# Reading the surface of an ASCH domain with a nanobody

One leucine stands out on our target, an ASCH domain-containing protein from Bacillota: the starting nanobody leans on it with both CDR1 and CDR3. All structures and binding effects here are inferred by computation, not observed.

Target: MESTVKVLSLKEPWASLIAFGPKRIETRSWRTRYRGPLYIHASAARPSRSDPHIRELSELLPGREPACGLILCRCLLTGCVPMDEEFLSSMTDPTERLCGEYAPGRFAWLLGDVQVLSEPVPAKGRLGIWTFTLPDSQL

Starting nanobody: QVQLVESGGGLVQPGGSLRLSCAASRSDLGPLHDGWYRQAPGKERESVASHEGVRHPDYADSVKGRFTISRDNAKNTVYLQMNSLKPEDTAVYYCTTFYLYSNTVSWGQGTQVTVSS

Backbone model:
């Protein structure tokens, strides 16, 4: 028996920061009305080790190599809030700000209930929220 | 850890009203986003209503115009006012809150709402 699931692709290290690290807010330029289970996919793009921002983010994931091309975890998309002036003034956590882009006109996707998959699932990424079929044993 | 405790569920006739409450065990938490979910038997949990603080409410199409989410920060409590209830609203209702202090979603234990003649 198999089920269709919703998947979101992120580059490394941002995907691993959700699965294994402290990131619980995904920042995007577009909103979604979807709420519910969301699988996090690390896209195939390899992170640049020469980028100082990538190095700083990698310090939040000590001893971990990029997990490119894999579905890493299941979470729950519980909210999608616009980044207006009140949001930006109240969301001051330096770790989340390091892990995302906070600017007017963008949206904060609030993630909870992160559950790392026992077996990462290879997949090719797609834009937006995309669908993928998993055996029920992997749900 | 914060505990969320839902209350206010029960048995009500179609067309009736209920007000659900969700009280948090601590007042210093920095709630960013509140939500109500429901789960009927044999179905997955679905989003019913949400808002950021007290702004930008969003509702499932099936409840728009009938349900209203609100928060009283002084009481550290989130509410769901449910009017014009229908049998298809029968479910266990769960509150959630995303907290800035921990960047976590907290869930309540759920409260049963049954709409039946």
């Amino acid at each position: 028996m198999e089920s269709t699931v919703k998947v979101l692709s992120l580059k490394e290290p941002w995907a691993s920061l959700i699965a294994f690290g402290p990131k619980r807010i995904e920042t995007r330029s577009w909103r979604t009305r979807y709420r519910g289970p969301l699988y996090i996919h690390a896209s195939a793009a390899r992170p640049s080790r020469s980028d100082p921002h990538i190095r700083e983010l990698s310090e939040l994931l000590p001893g971990r190599e990029p997990a490119c091309g894999l579905i890493l975890c299941r979470c729950l998309l519980t909210g999608c809030v616009p980044m207006d002036e009140e949001f930006l003034s109240s969301m001051t956590d330096p770790t989340e700000r390091l892990c995302g882009e906070y600017a007017p006109g963008r949206f904060a996707w609030l993630l909870g209930d992160v559950q790392v998959l026992s077996e990462p699932v290879p997949a090719k990424g797609r834009l937006g929220i995309w669908t993928f079929t998993l055996p029920d044993s992997q749900l | 850890q914060v505990q969320l405790v839902e209350s206010g569920g029960g048995l009500v006739q179609p067309g009736g009203s209920l007000r659900l409450s969700c009280a948090a065990s601590r007042s210093d938490l920095g709630p960013l986003h509140d939500g109500w979910y429901r789960q009927a038997p044999g179905k997955e949990r679905e989003s019913v209503a949400s808002h950021e603080g007290v702004r930008h409410p969003d509702y499932a199409d099936s409840v728009k115009g009938r349900f209203t989410i609100s928060r009283d920060n002084a009481k550290n409590t989130v509410y769901l006012q449910m009017n014009s209830l229908k049998p298809e609203d029968t479910a266990v209702y769960y509150c959630t809150t995303f907290y800035l202090y921990s960047n976590t979603v907290s869930w309540g234990q759920g409260t049963q709402v049954t709409v039946s003649s």

That leucine is the target's L110, on a strand near T78, with acidic D84 and E86 and basic R33 and R35 also in the site. Numbering runs sequentially along each chain, not by an antibody scheme. Each variant makes substitutions in the working design, the best nanobody so far, and is compared with it.

## The central strands and their flanks

The binding call for F to H at position 98, in CDR3, is a large predicted gain. Phenylalanine packs against the target's I25 and L110, whereas histidine touches T78, L110 and L111 and hydrogen bonds to T78. A polar ring plausibly suits that threonine's hydroxyl. The pose also shifts, bringing the binder's S50 and D58 onto the target's R35, while the binder's L32 leaves F87 and L110. H98 joins the working design.

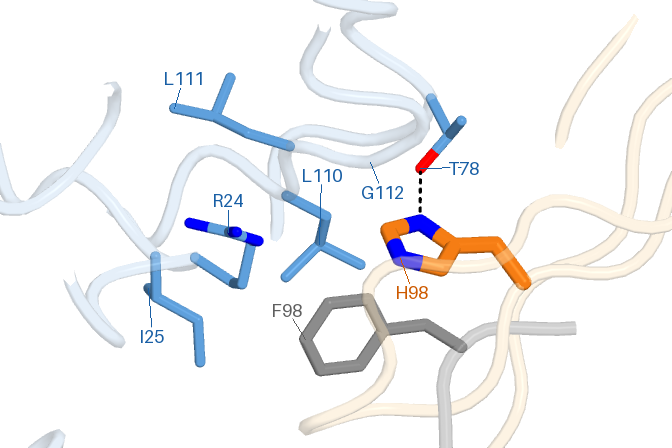
F to H at position 98 near the target's T78, L110 and L111, with the old side chain gray, the new one orange and target residues blue. These views use one predicted model apiece and draw its polar contacts as dashes; the text goes by what most predictions agree on, which may be fewer bonds.

For D to V at position 58 with V to A at position 105, the predicted outlook is strongly negative. D58 forms salt bridges with the target's R33 and R35, and V105 covers L76, T78 and G112. The variant gives up both charge and bulk and finds no reliable pose, so neither substitution can be blamed alone.

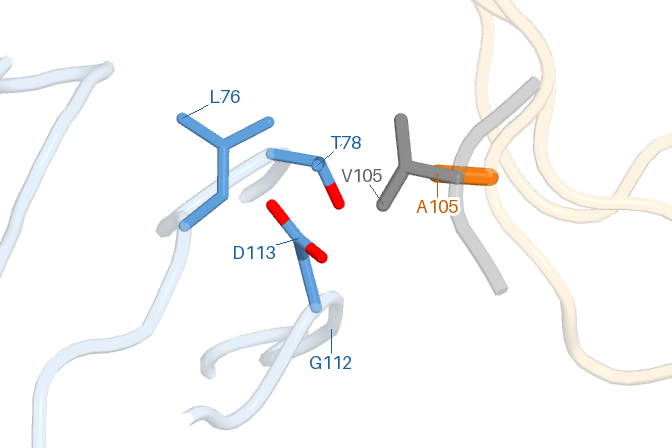
V to A at position 105 near the target's L76, T78, G112 and D113, with the variant laid onto the earlier pose.

## CDR3 and its neighbors

S to L at position 102 makes the modelled interaction much weaker. Serine only grazes the target's L111, and leucine finds no lasting partner. Contacts fade elsewhere, including the binder's S50 hydrogen bond to R35, but the local contacts do not explain so large a drop.

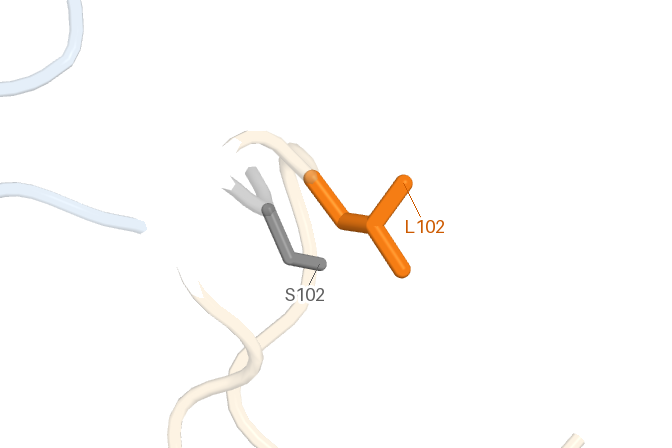
S to L at position 102, with no target residue close enough to draw.

Under N to P at position 103, predicted binding is far worse. Asparagine hydrogen bonds to the target's R24 and the backbone of D113 and V114, while its own backbone pairs with that of D113. Proline has neither a polar side chain nor a backbone NH, which may be why no dependable pose emerges.

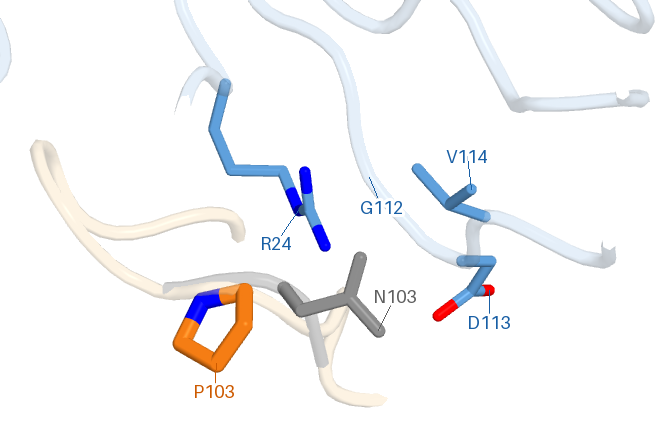
N to P at position 103 beside the target's R24, D113 and V114.

Pairing S to T at position 50 with N to S at position 103 gives a much looser predicted binder. T50 touches the target's R35 without serine's hydrogen bond. S103 keeps the backbone pairing with D113 but loses asparagine's other hydrogen bonds. Either loss could matter.

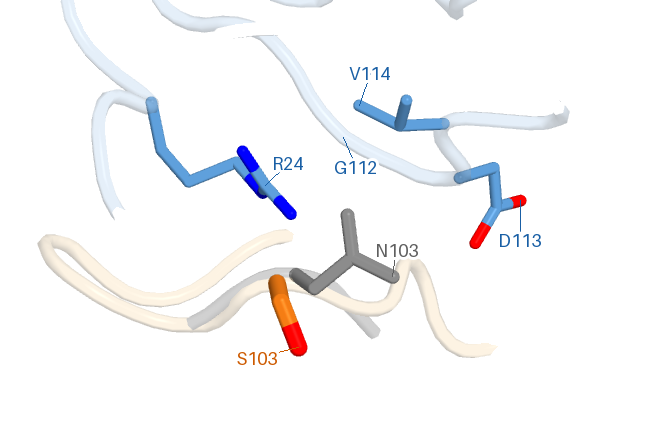
N to S at position 103 beside the target's R24, D113 and V114.

## CDR1 and the central strands

The call for H to M at position 33, in CDR1, is a predicted gain. Methionine packs on the target's T78, G79 and L110 as histidine does, but drops a hydrogen bond to the T78 backbone. A flexible, nonpolar chain may simply fit better here. The binder's H56 also gains a hydrogen bond to D84, and its Y101 reaches I25. M33 is carried forward.

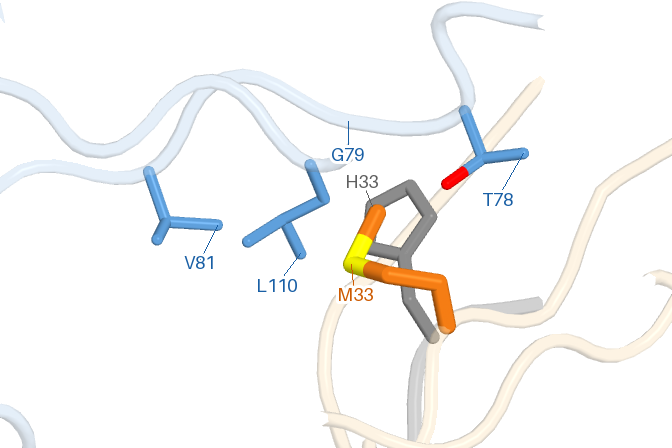
H to M at position 33 against the target's T78, G79, V81 and L110.

With M33 in place, H to F at position 98 has a strongly negative predicted outlook. This reversal removes the hydrogen bond to the target's T78 and leaves no convincing pose, suggesting that a ring alone is not enough.

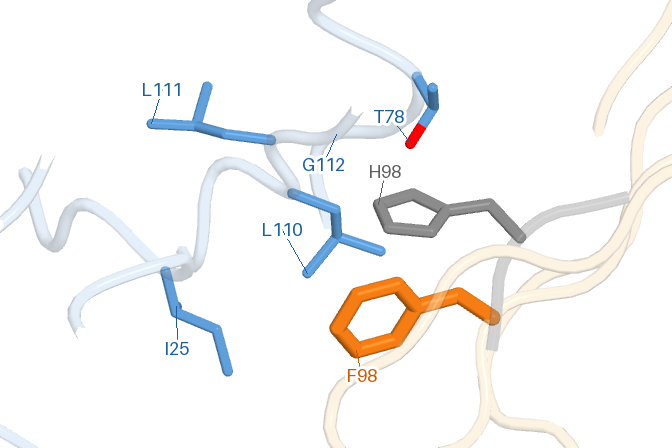
H to F at position 98 near the target's I25, T78, L110 and L111.

## The acidic patch

R to Q at position 55, in CDR2, makes the computed interaction much weaker. Arginine forms salt bridges with the target's D84 and E86, while neutral glutamine holds no steady contact. The binder's H56, D61 and N103 each lose a polar interaction too.

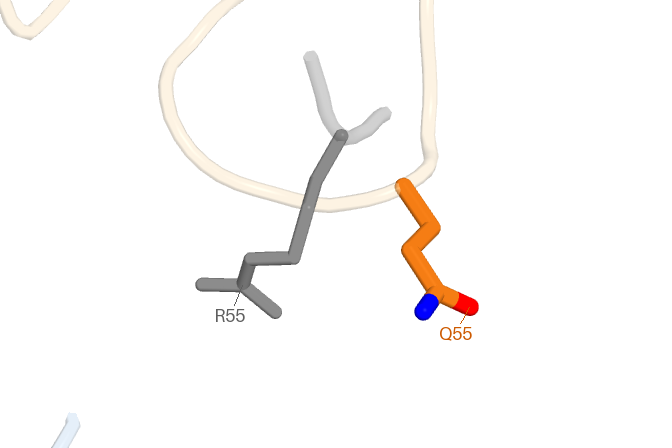
R to Q at position 55, with the old binder laid onto the new pose and no target residue close enough to draw.

Under R to K at position 55, predicted binding is essentially unaffected. Lysine also fails to hold the salt bridges, and the binder's H56 again lets go of D84. Comparing it with glutamine suggests that positive charge near this patch matters more than any particular bridge. The working design keeps R55.

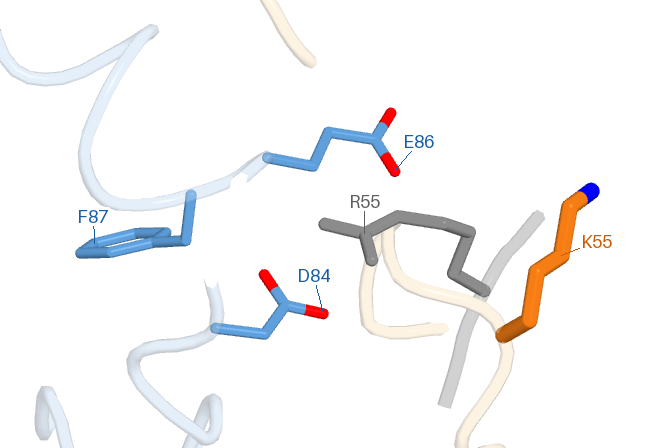
R to K at position 55 near the target's D84, E86 and F87.

## Along CDR3

H to L at position 98 gives a far looser predicted binder, with no settled pose. Leucine might seem a natural partner for the target's L110 and L111, but like phenylalanine it cannot hydrogen bond to T78, the likely shared shortcoming.

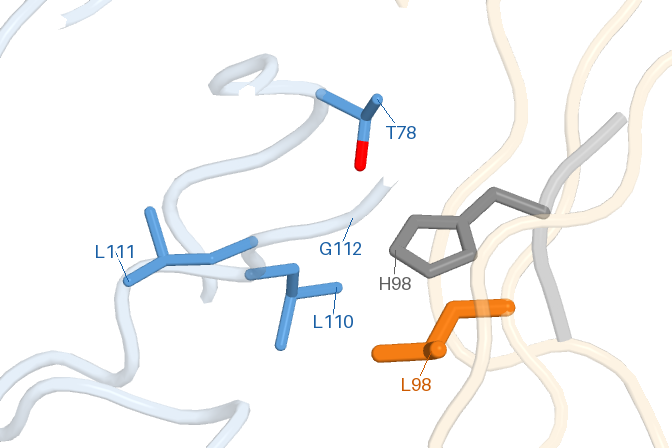
H to L at position 98 near the target's T78, L110 and L111.

The call for L to M at position 100 with N to F at position 103 is a large predicted loss. L100 rests on the target's L110, and N103 bonds to R24, D113 and V114. No trustworthy pose remains. Phenylalanine cannot replace those side-chain hydrogen bonds, though methionine's share is unknown.

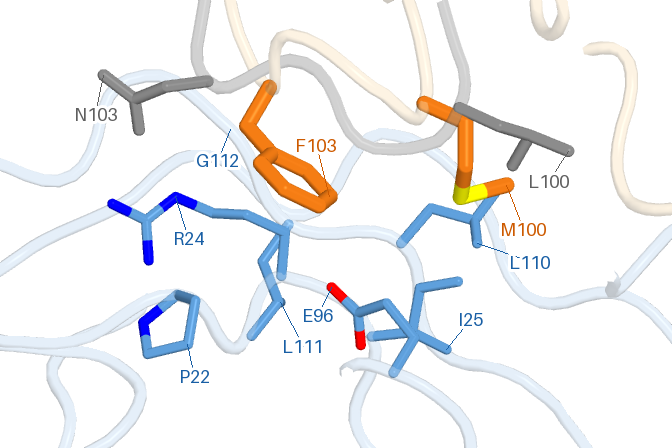
N to F at position 103 and L to M at position 100 near the target's R24, I25 and L110, with the variant laid onto the earlier pose.

For N to L at position 103 alone, the predicted outlook is strongly negative, again without a reliable pose. Leucine is close to asparagine in size, so the missing amide is the probable cause.

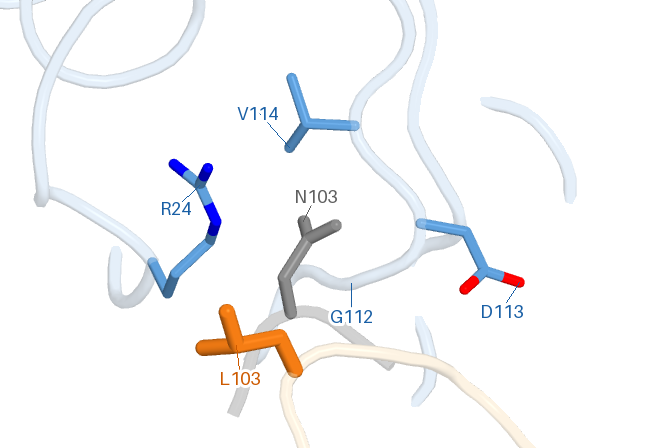
N to L at position 103 near the target's R24, D113 and V114, with the variant laid onto the earlier pose.

Y to F at position 101 with N to S at position 103 makes the modelled interaction weaker. F101 keeps tyrosine's packing on the target's I25, M91, D93 and E96 but loses its hydrogen bond to the T92 backbone. S103 again retains the backbone pairing without asparagine's other bonds. New contacts from the binder's Y37, L100 and W107 apparently do not compensate.

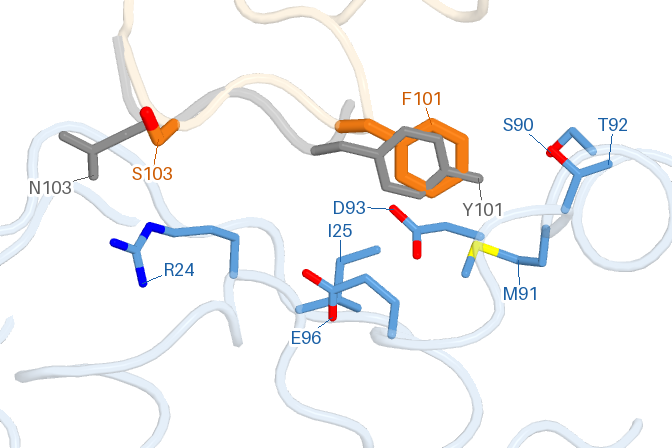
Y to F at position 101 and N to S at position 103 near the target's R24, I25, M91, T92, D93 and E96.

Under T to D at position 104, predicted binding is far worse, and no clear pose appears. Threonine only brushes the target's D113, so an aspartate here may set like charges against each other.

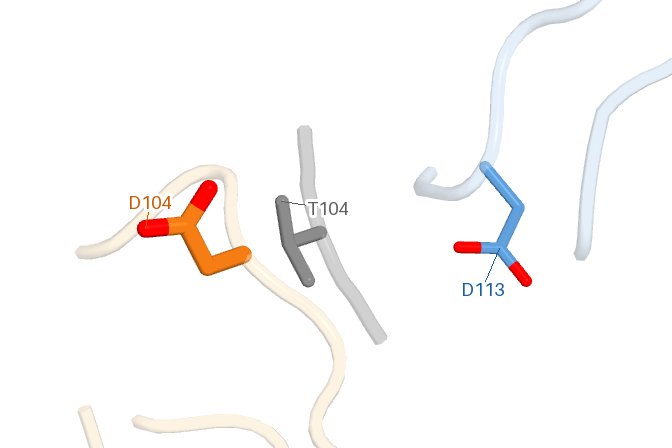
T to D at position 104 beside the target's D113.

## CDR2 and the arginine patch

Combining G to L at position 53 with D to V at position 58 gives a tighter predicted binder. Glycine has no steady contact, whereas leucine reaches the target's hydrophobic V81, F87 and L110. V58 trades salt bridges with R31 and R33 for packing on R33 and R35, and the binder's S50 loses its bond to R35. The added hydrophobic contact is an appealing explanation, but neither substitution is tested alone. Both enter the working design.

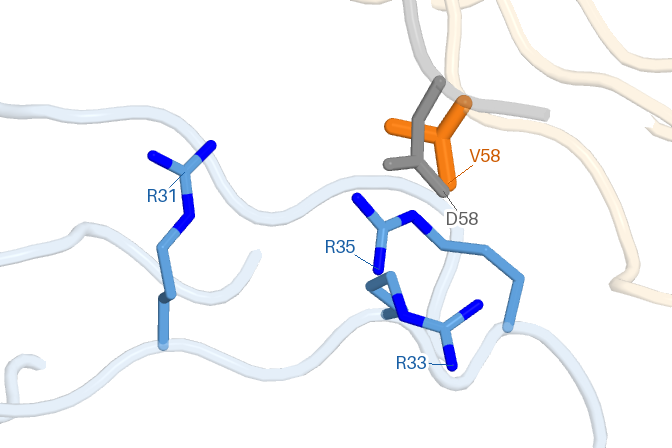
D to V at position 58 near the target's R31, R33 and R35.

## CDR3 beside R24

The call for N to R at position 103 is a large predicted loss. Backbone pairing with the target's D113 survives, but asparagine's other hydrogen bonds go, and the new positive charge sits close to R24, probably repelling it. The binder's L53 also slips off L110.

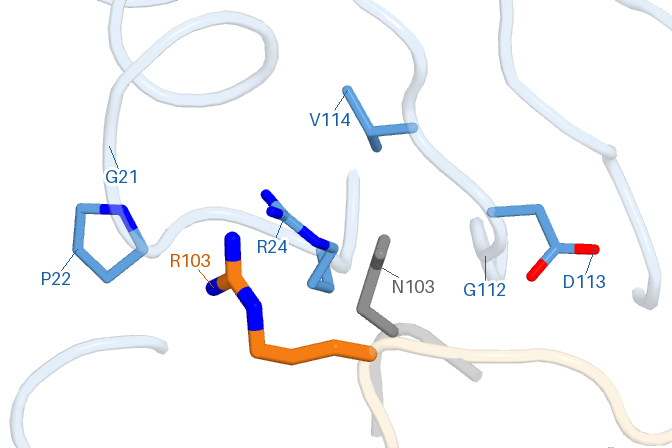
N to R at position 103 beside the target's R24, D113 and V114.

## What this target wants

The best design carries M33, L53, V58 and H98. It is predicted to bind far better than the start, with a confidently modelled interface.

Best design: QVQLVESGGGLVQPGGSLRLSCAASRSDLGPLMDGWYRQAPGKERESVASHELVRHPVYADSVKGRFTISRDNAKNTVYLQMNSLKPEDTAVYYCTTHYLYSNTVSWGQGTQVTVSS

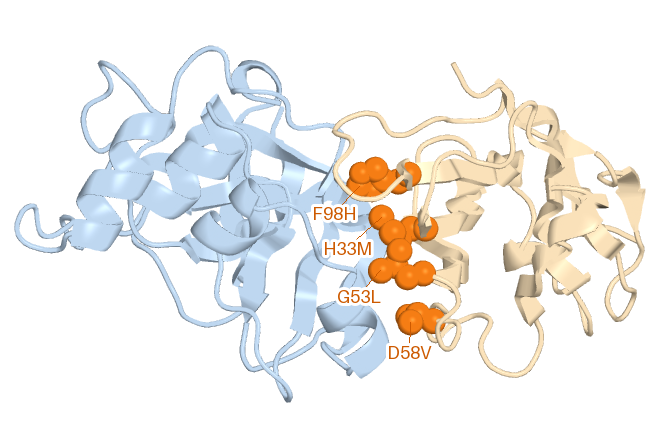
The whole complex, with the target pale blue, the binder pale orange and side chains that differ from the start as orange spheres.

The predictions favor precise polar side chains at two binder positions: histidine at 98 for the target's T78, and asparagine at 103 for R24 and the backbone of D113 and V114. Around them, they favor nonpolar cover, with methionine at 33 on T78 and L110 and, as a pair, leucine at 53 on V81, F87 and L110 and valine at 58 on R33 and R35. Position 55 does best with a positive charge, arginine or lysine, near D84. The binder's Y101 and V105 supply further packing, though neither is tested alone.

The predictions argue against phenylalanine or leucine at 98, neutral glutamine at 55, and every replacement tried at 103. They also disfavor leucine at 102 and aspartate at 104, a reminder that positions with little target contact are not necessarily free to change.